Student: The target is a transcriptional repressor from a Chloroflexota bacterium.

Target sequence: MSCEPEIAQAVRDRGRRLTIQRAKILSALRHADEHQSAEQVLDRVRGDDPHADISLSTVYRTLETATNLQLTSELRGASGTTVYEWNEPGTTHHHIECSSCGRTEVVELTSLQLAEAEIRERAGFEADIRHLAIPGLCPQCRTDDDGQDGGA

Starting minibinder: SSTLVELVFELFGPDMPADEALELINILFGDDAKIYYQTEEEKNEDAKRLGITREEFDRRFAESYEEVKKNQ

Predicted starting complex, target first:
């Protein structure tokens, strides 16, 4: 006697637990004061719920899905580690990343709307400029002995 | 702009019971969800989208909020 309804209920219960795990991952990222690596997100989830049974692979899959939906941004942190941040609705966040030391700053650049329009006119692309990471040099690295001129 | 239920449905799919959707709203948004739901229109629209009465929405949202706050 197969219990197809019992099996279906077990599958739904597992799916609900996984969905709640993914919501906790995103909530932990949303409430962080700064961008987070996947490992830092996992640590935050476990700190909020010490009994959480969440794997690092679940964190990566969740953040990948959220990034594809543009609910989070994927950035390159110091030493090349991938980090993430939550994209609050109605905000435009641009990040400047130091190519030398990896320091990241959040800036708001209203002129990028004009750049998007020029890209559309010249190349036909619809550029996604709402959450852009721009490489550059931080003030310290820009003003080191060899980087004095041409700055800014 | 999307309602909170619409956002949860986009993130996790629309085929879930109302108590699950409201739990996710409280996990993701916490006190921001309470601020969002200060007017009757916002509650009525999301209750309609969940396919439940406004009375059931109010009950489940409050229950879920307390449970989520207890686990934080």
């Amino acid at each position: 006697m197969s219990c197809e309804p019992e099996i279906a209920q077990a599958v739904r219960d597992r799916g609900r637990r996984l969905t709640i795990q993914r919501a906790k991952i995103l909530s932990a990222l949303r409430h962080a004061d700064e961008h987070q690596s996947a490992e830092q997100v996992l640590d935050r989830v476990r700190g909020d719920d010490p009994h959480a049974d969440i794997s690092l692979s679940t964190v990566y899959r969740t953040l990948e899905t959220a990034t594809n939906l543009q609910l989070t941004s994927e950035l390159r942190g110091a030493s090349g580690t991938t980090v993430y941040e939550w994209n609050e609705p109605g905000t435009t966040h641009h990040h400047i990343e130091c190519s030398s030391c990896g320091r990241t700053e959040v800036v708001e650049l209203t002129s990028l709307q004009l750049a998007e329009a020029e890209i559309r006119e010249r190349a036909g692309f619809e550029a996604d400029i709402r959450h852009l990471a721009i490489p550059g040099l931080c003030p310290q690295c820009r003003t080191d002995d060899d980087g004095q001129d041409g700055g800014a | 702009s999307s309602t909170l239920v619409e956002l949860v449905f986009e993130l996790f799919g629309p085929d879930m019971p109302a108590d699950e959707a409201l739990e996710l709203i409280n996990i993701l948004f916490g006190d921001d969800a309470k601020i969002y739901y200060q007017t009757e229109e916002e509650k009525n629209e999301d209750a309609k989208r969940l396919g439940i009465t406004r009375e059931e929405f109010d009950r489940r949202f409050a229950e879920s909020y307390e449970e989520v706050k207890k686990n934080q």

All the structures and outcomes we discuss are predictions from a model, and none has been tested by experiment.

What happens when the binder takes Leu28→His and Phe29→Asn together?

Tutor: Predicted affinity is lower, so the starting design remains the parent, the best design so far, on which the next swap is made. Two neighboring hydrophobic side chains in helix 2 become polar, which may remove useful nonpolar surface. Neither design is placed reliably on the target, however, so that is only a chemical inference.

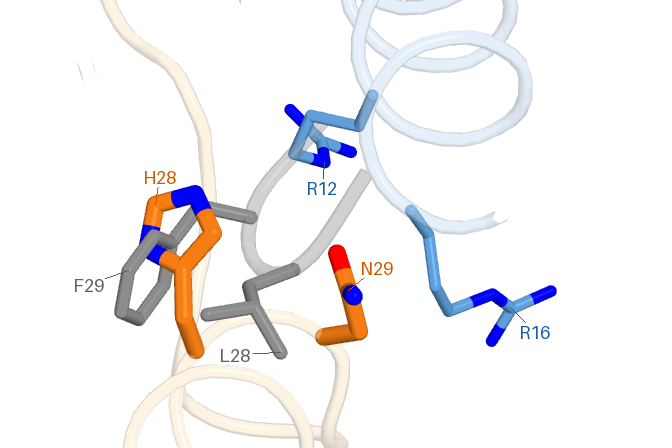
Binder swaps Leu28→His and Phe29→Asn, with old side chains in gray, new ones in orange, and target Arg12 and Arg16 in blue. Here and below, any dashes link polar atoms that lie close in one sampled model; the discussion ignores those that don't recur across predictions.

Student: What about Ile27→Tyr, in the same helix?

Tutor: This design also has lower predicted affinity. A compact, branched side chain gives way to a larger aromatic ring with a hydroxyl group. The binder's position is uncertain before and after, so I can't tie the loss to a contact.

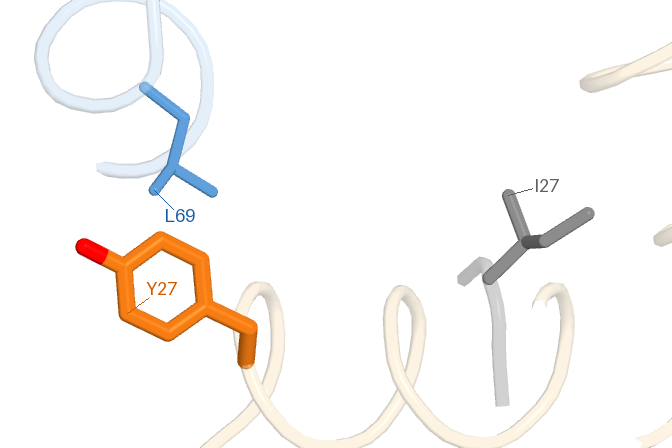
The binder's Ile27→Tyr swap, shown with target Leu69.

Student: How does Asp32→Glu fare?

Tutor: It lowers predicted affinity. This helix 3 residue keeps its negative charge and reaches one carbon farther. Extra length alone apparently doesn't help, though there is no dependable picture of the complex to show why.

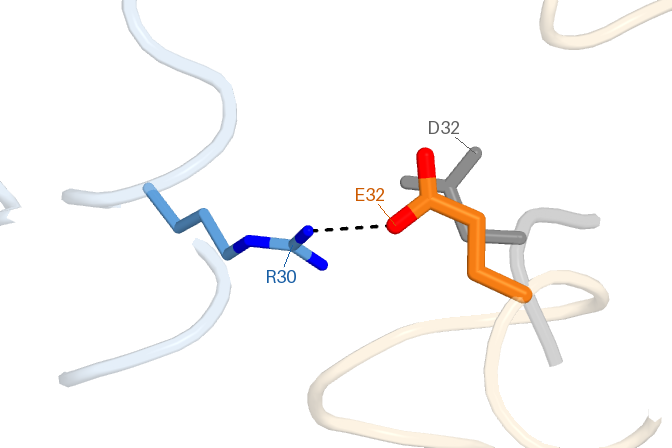
Asp32→Glu on the binder, drawn with the target's Arg30.

Student: And Phe12→Val, in helix 1?

Tutor: Predicted affinity comes out lower than the parent's. Valine is still hydrophobic, but it is much smaller than phenylalanine and less comfortable in a helix. Either difference could matter, and without a settled binding arrangement I can't separate them.

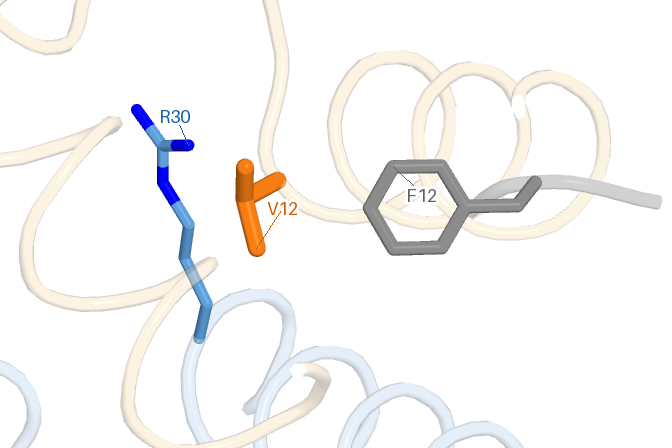
A close view of binder Phe12→Val and target Arg30.

Student: Suppose Phe12→Tyr is combined with Ile27→Asp.

Tutor: The pair gives lower predicted affinity. Position 12 keeps its ring and gains a hydroxyl, while position 27 trades a hydrocarbon side chain for a short acid. Both become more polar, but the contacts are uncertain and neither swap can be blamed individually.

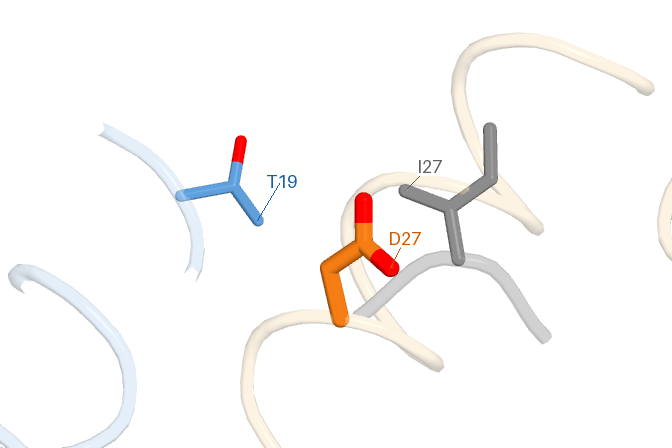
The Ile27→Asp swap in the binder, with Thr19 of the target.

Student: What do Leu28→Trp and Asp32→Tyr do together?

Tutor: They lower predicted affinity, and the parent stays. Helices 2 and 3 each gain a bulky ring, and a negative charge disappears. Large rings offer plenty of surface, but they help only where there is room for them, and the model finds no trustworthy fit for this design.

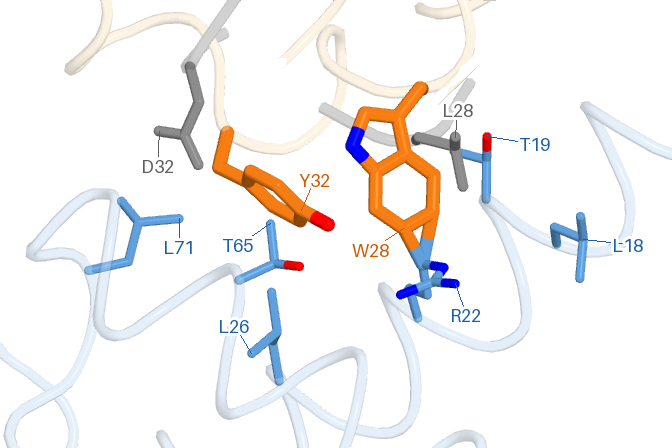
Binder Leu28→Trp and Asp32→Tyr, with target Leu18, Thr19, Arg22, Leu26, Thr65 and Leu71.

Student: How about Leu11→Ile with Leu28→Tyr?

Tutor: Affinity is predicted to be lower. The helix 1 swap moves a branch closer to the backbone, and the helix 2 swap introduces an aromatic ring. With two changes and no reliable placement, the cause stays open.

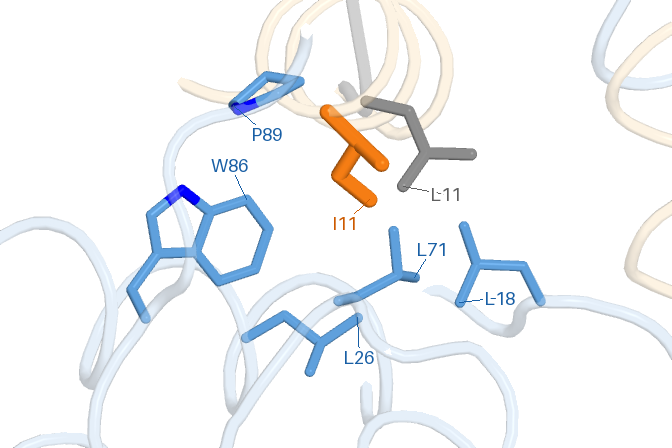
Leu11→Ile on the binder, shown with target Leu18, Leu26, Leu71, Trp86 and Pro89.

Student: What is the effect of Glu10→Trp?

Tutor: Lower predicted affinity. A flexible, negatively charged side chain in helix 1 becomes the largest aromatic one. Adding hydrophobic bulk here isn't enough to give the binder a well-defined seat on the target, so contacts offer no explanation.

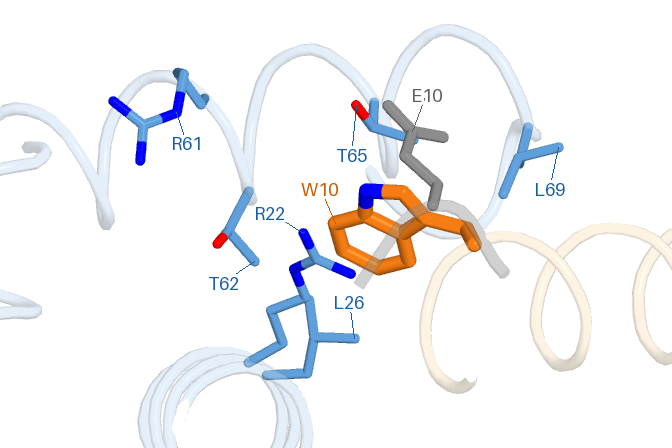
The binder's Glu10→Trp swap, with target Arg22, Leu26, Arg61, Thr62, Thr65 and Leu69.

Student: And Glu23→Asn?

Tutor: That design is lower in predicted affinity too. Helix 2 loses a negative charge and takes a shorter residue that is less inclined to form a helix. The acid may attract a positive group on the target, but neither design's placement is firm enough to establish that.

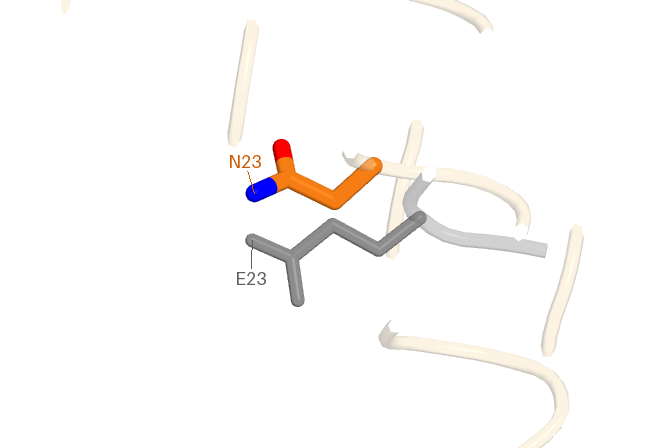
Binder Glu23→Asn, with no target residue near enough to be drawn.

Student: What does Leu11→Lys give?

Tutor: Predicted affinity is again lower. Lysine puts a positive charge where helix 1 had a purely nonpolar side chain. That would be costly if the position needs to be buried, although these uncertain complexes can't confirm it.

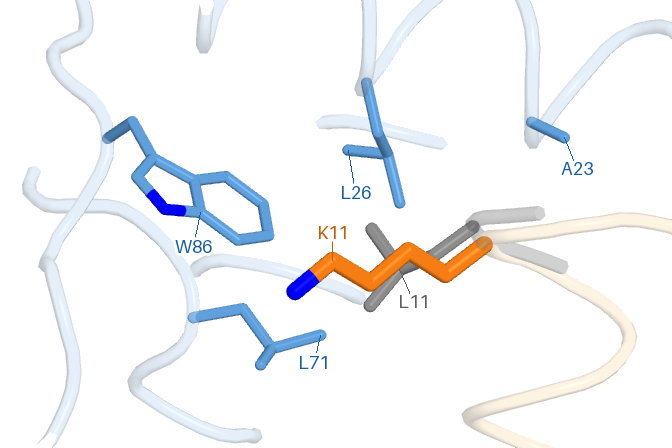
Leu11→Lys in the binder, drawn with target Ala23, Leu26, Leu71 and Trp86.

Student: How does Phe12→Ile compare with the parent?

Tutor: Its predicted affinity is lower, so the parent is still the starting design. Isoleucine is larger than valine, yet it also fails to replace phenylalanine. This suggests that position 12 needs more than hydrophobicity, though I have no reliable contacts to point to.

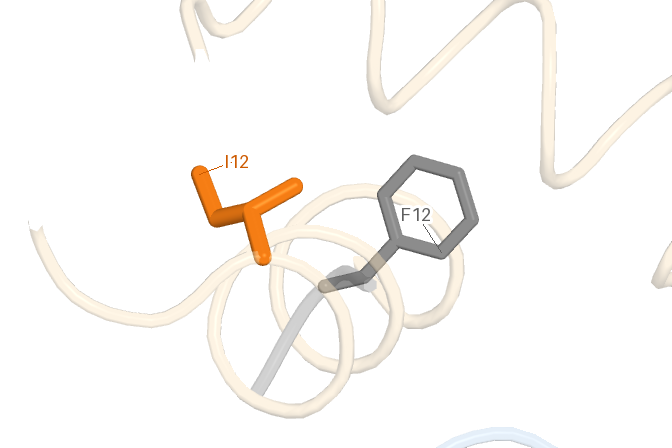
Binder Phe12→Ile, with no target residue within drawing distance.

Student: What happens with Ser1→Arg and Asp32→Leu?

Tutor: Predicted affinity is higher, and this design becomes the parent, carrying both swaps forward. The old parent had no well-defined position, whereas now binder Leu32 in helix 3 rests against Glu88 in a target loop. Binder Arg1, at the start of the chain, makes no consistent contact.

An aspartate near target Glu88 could be repelled, and leucine would remove that repulsion while touching the carbon portion of the side chain. That would fit glutamate's failure to help at position 32. Still, neither swap appears alone, so the credit belongs to the pair.

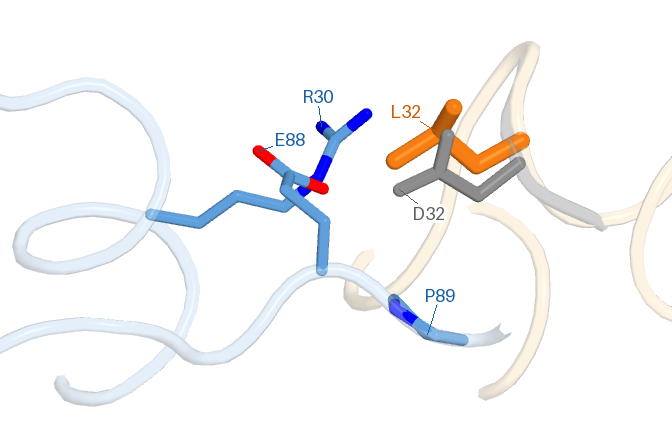
The binder's Asp32→Leu swap, with target Arg30, Glu88 and Pro89.

Student: On this parent, what about Phe12→His and Leu28→Ala?

Tutor: Predicted affinity is far lower, and neither swap is kept. In the parent, binder Phe12 lies against Thr19, Arg22 and Ala23 of a target helix. Binder Leu28 touches target Ala23 and Leu26 and makes a backbone hydrogen bond with target Arg30.

After the swaps, the model can no longer place the binder reliably. Histidine is smaller and more polar than phenylalanine, and alanine leaves only a methyl group, so together they probably strip away much of the nonpolar cover for that helix.

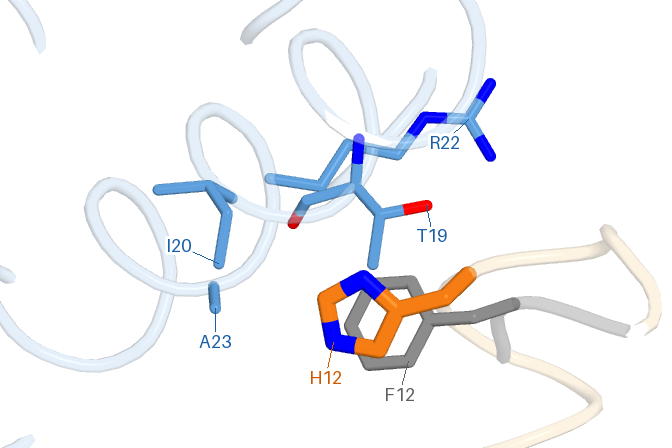
Phe12→His on the binder, shown with target Thr19, Ile20, Arg22 and Ala23.

Student: What does Ser2→Met do?

Tutor: It gives higher predicted affinity, so Met2 joins the parent. A small polar residue in the binder's opening loop becomes longer and hydrophobic. Neither the serine nor the methionine touches the target consistently in these two designs, so the contacts don't explain the gain.

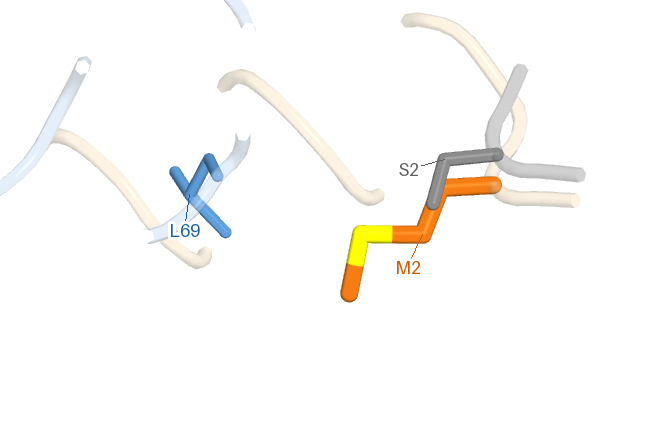
Binder Ser2→Met, drawn with the target's Leu69.

Student: And Phe12→Tyr together with Leu28→Asp?

Tutor: This design has much lower predicted affinity, and the parent stands. Binder Phe12 had met target Thr19, Arg22 and Ala23, while binder Leu28 had covered target Ala23 and Leu26. Now the whole arrangement becomes uncertain.

Burying a hydroxyl or a charge against nonpolar surface means giving up water with little in return, which is a plausible reason. The design doesn't tell us how the loss divides between the swaps.

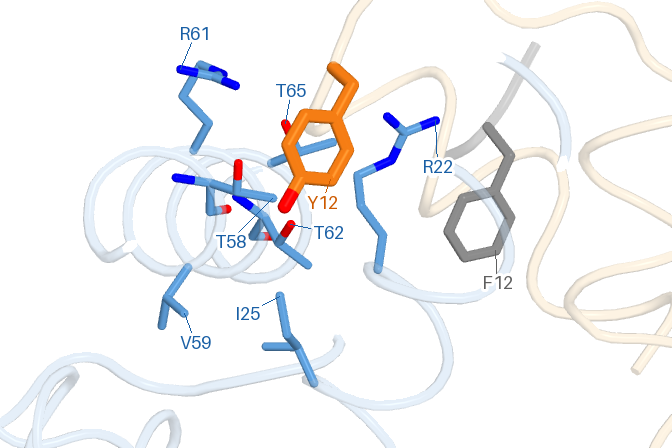
The binder's Phe12→Tyr swap, with target Arg22, Ile25, Thr58, Val59, Arg61, Thr62 and Thr65.

Student: How does Leu28→Ile turn out?

Tutor: Predicted affinity is far higher, and the swap is kept. Like leucine, binder Ile28 touches target Ala23 and Leu26 and has the backbone hydrogen bond with Arg30, but it also reaches Trp86 on a target strand. Contacts appear elsewhere too: binder Met2 meets target Leu69, and binder Ile27 settles against target Ile20 and Lys24.

Leucine and isoleucine are the same size and differ in where they branch. I infer that isoleucine's shape suits this nonpolar patch better and lets the surrounding interface close more snugly.

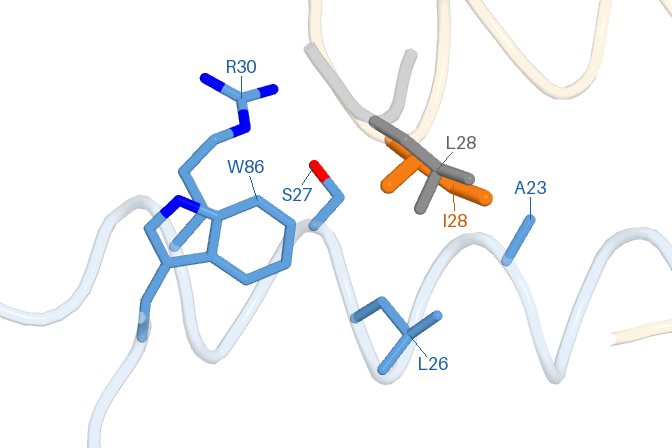
Leu28→Ile on the binder, with target Ala23, Leu26, Ser27, Arg30 and Trp86.

Student: Which design is best overall?

Tutor: The one combining Ser1→Arg, Ser2→Met, Leu28→Ile and Asp32→Leu. Its predicted affinity is far higher than the starting design's, and its interface is modelled with confidence.

Its sequence is: RMTLVELVFELFGPDMPADEALELINIIFGDLAKIYYQTEEEKNEDAKRLGITREEFDRRFAESYEEVKKNQ

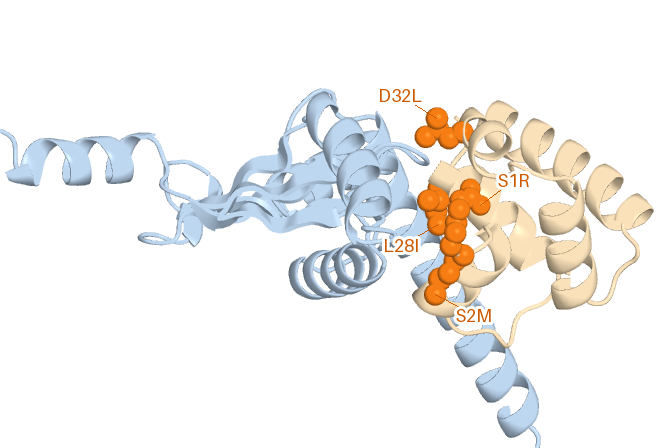
The whole final complex, with the target in pale blue, the binder in pale orange, and side chains that differ from the start as orange spheres.

Student: So what does this target want from a binder?

Tutor: The predictions favor a well-fitted hydrophobic face built from binder helices 1 and 2. In helix 1, Leu11 nestles among target Leu26, Ala66, Leu69 and Leu71, while Phe12 covers target Thr19, Arg22 and Ala23. In helix 2, Ile27 meets target Ile20, Ala23 and Lys24, Ile28 spans target Ala23, Leu26 and Trp86, and Phe29 touches target Leu71 and Trp86. Binder Leu7 extends this face to target Leu71, and binder Leu24 to target Thr19 and Ile20, though neither is varied here.

Polar contacts accompany that core. Binder Glu23 forms a salt bridge with target Arg16, which may be why asparagine does worse there. Backbone hydrogen bonds link binder Leu11 with target Arg22, binder Ile27 with target Ser27 and Arg30, and binder Ile28 with target Arg30. Around the edges, binder Met2 and Glu10 touch target Leu69, binder Tyr36 meets target Pro89, and binder Leu32 now lies against target Arg30.

For the binder, then, the predictions favor leucine at 11, phenylalanine at 12, an acid at 23 and isoleucine at 27 and especially 28, supported by methionine at 2 and probably leucine at 32. They disfavor tryptophan at 10, lysine at 11, smaller branched residues at 12, tyrosine at 27 and a longer acid at 32. Designs with polar residues at 27, 28 or 29, or with alanine or a large ring at 28, also have lower predicted affinity, although that evidence comes from paired swaps.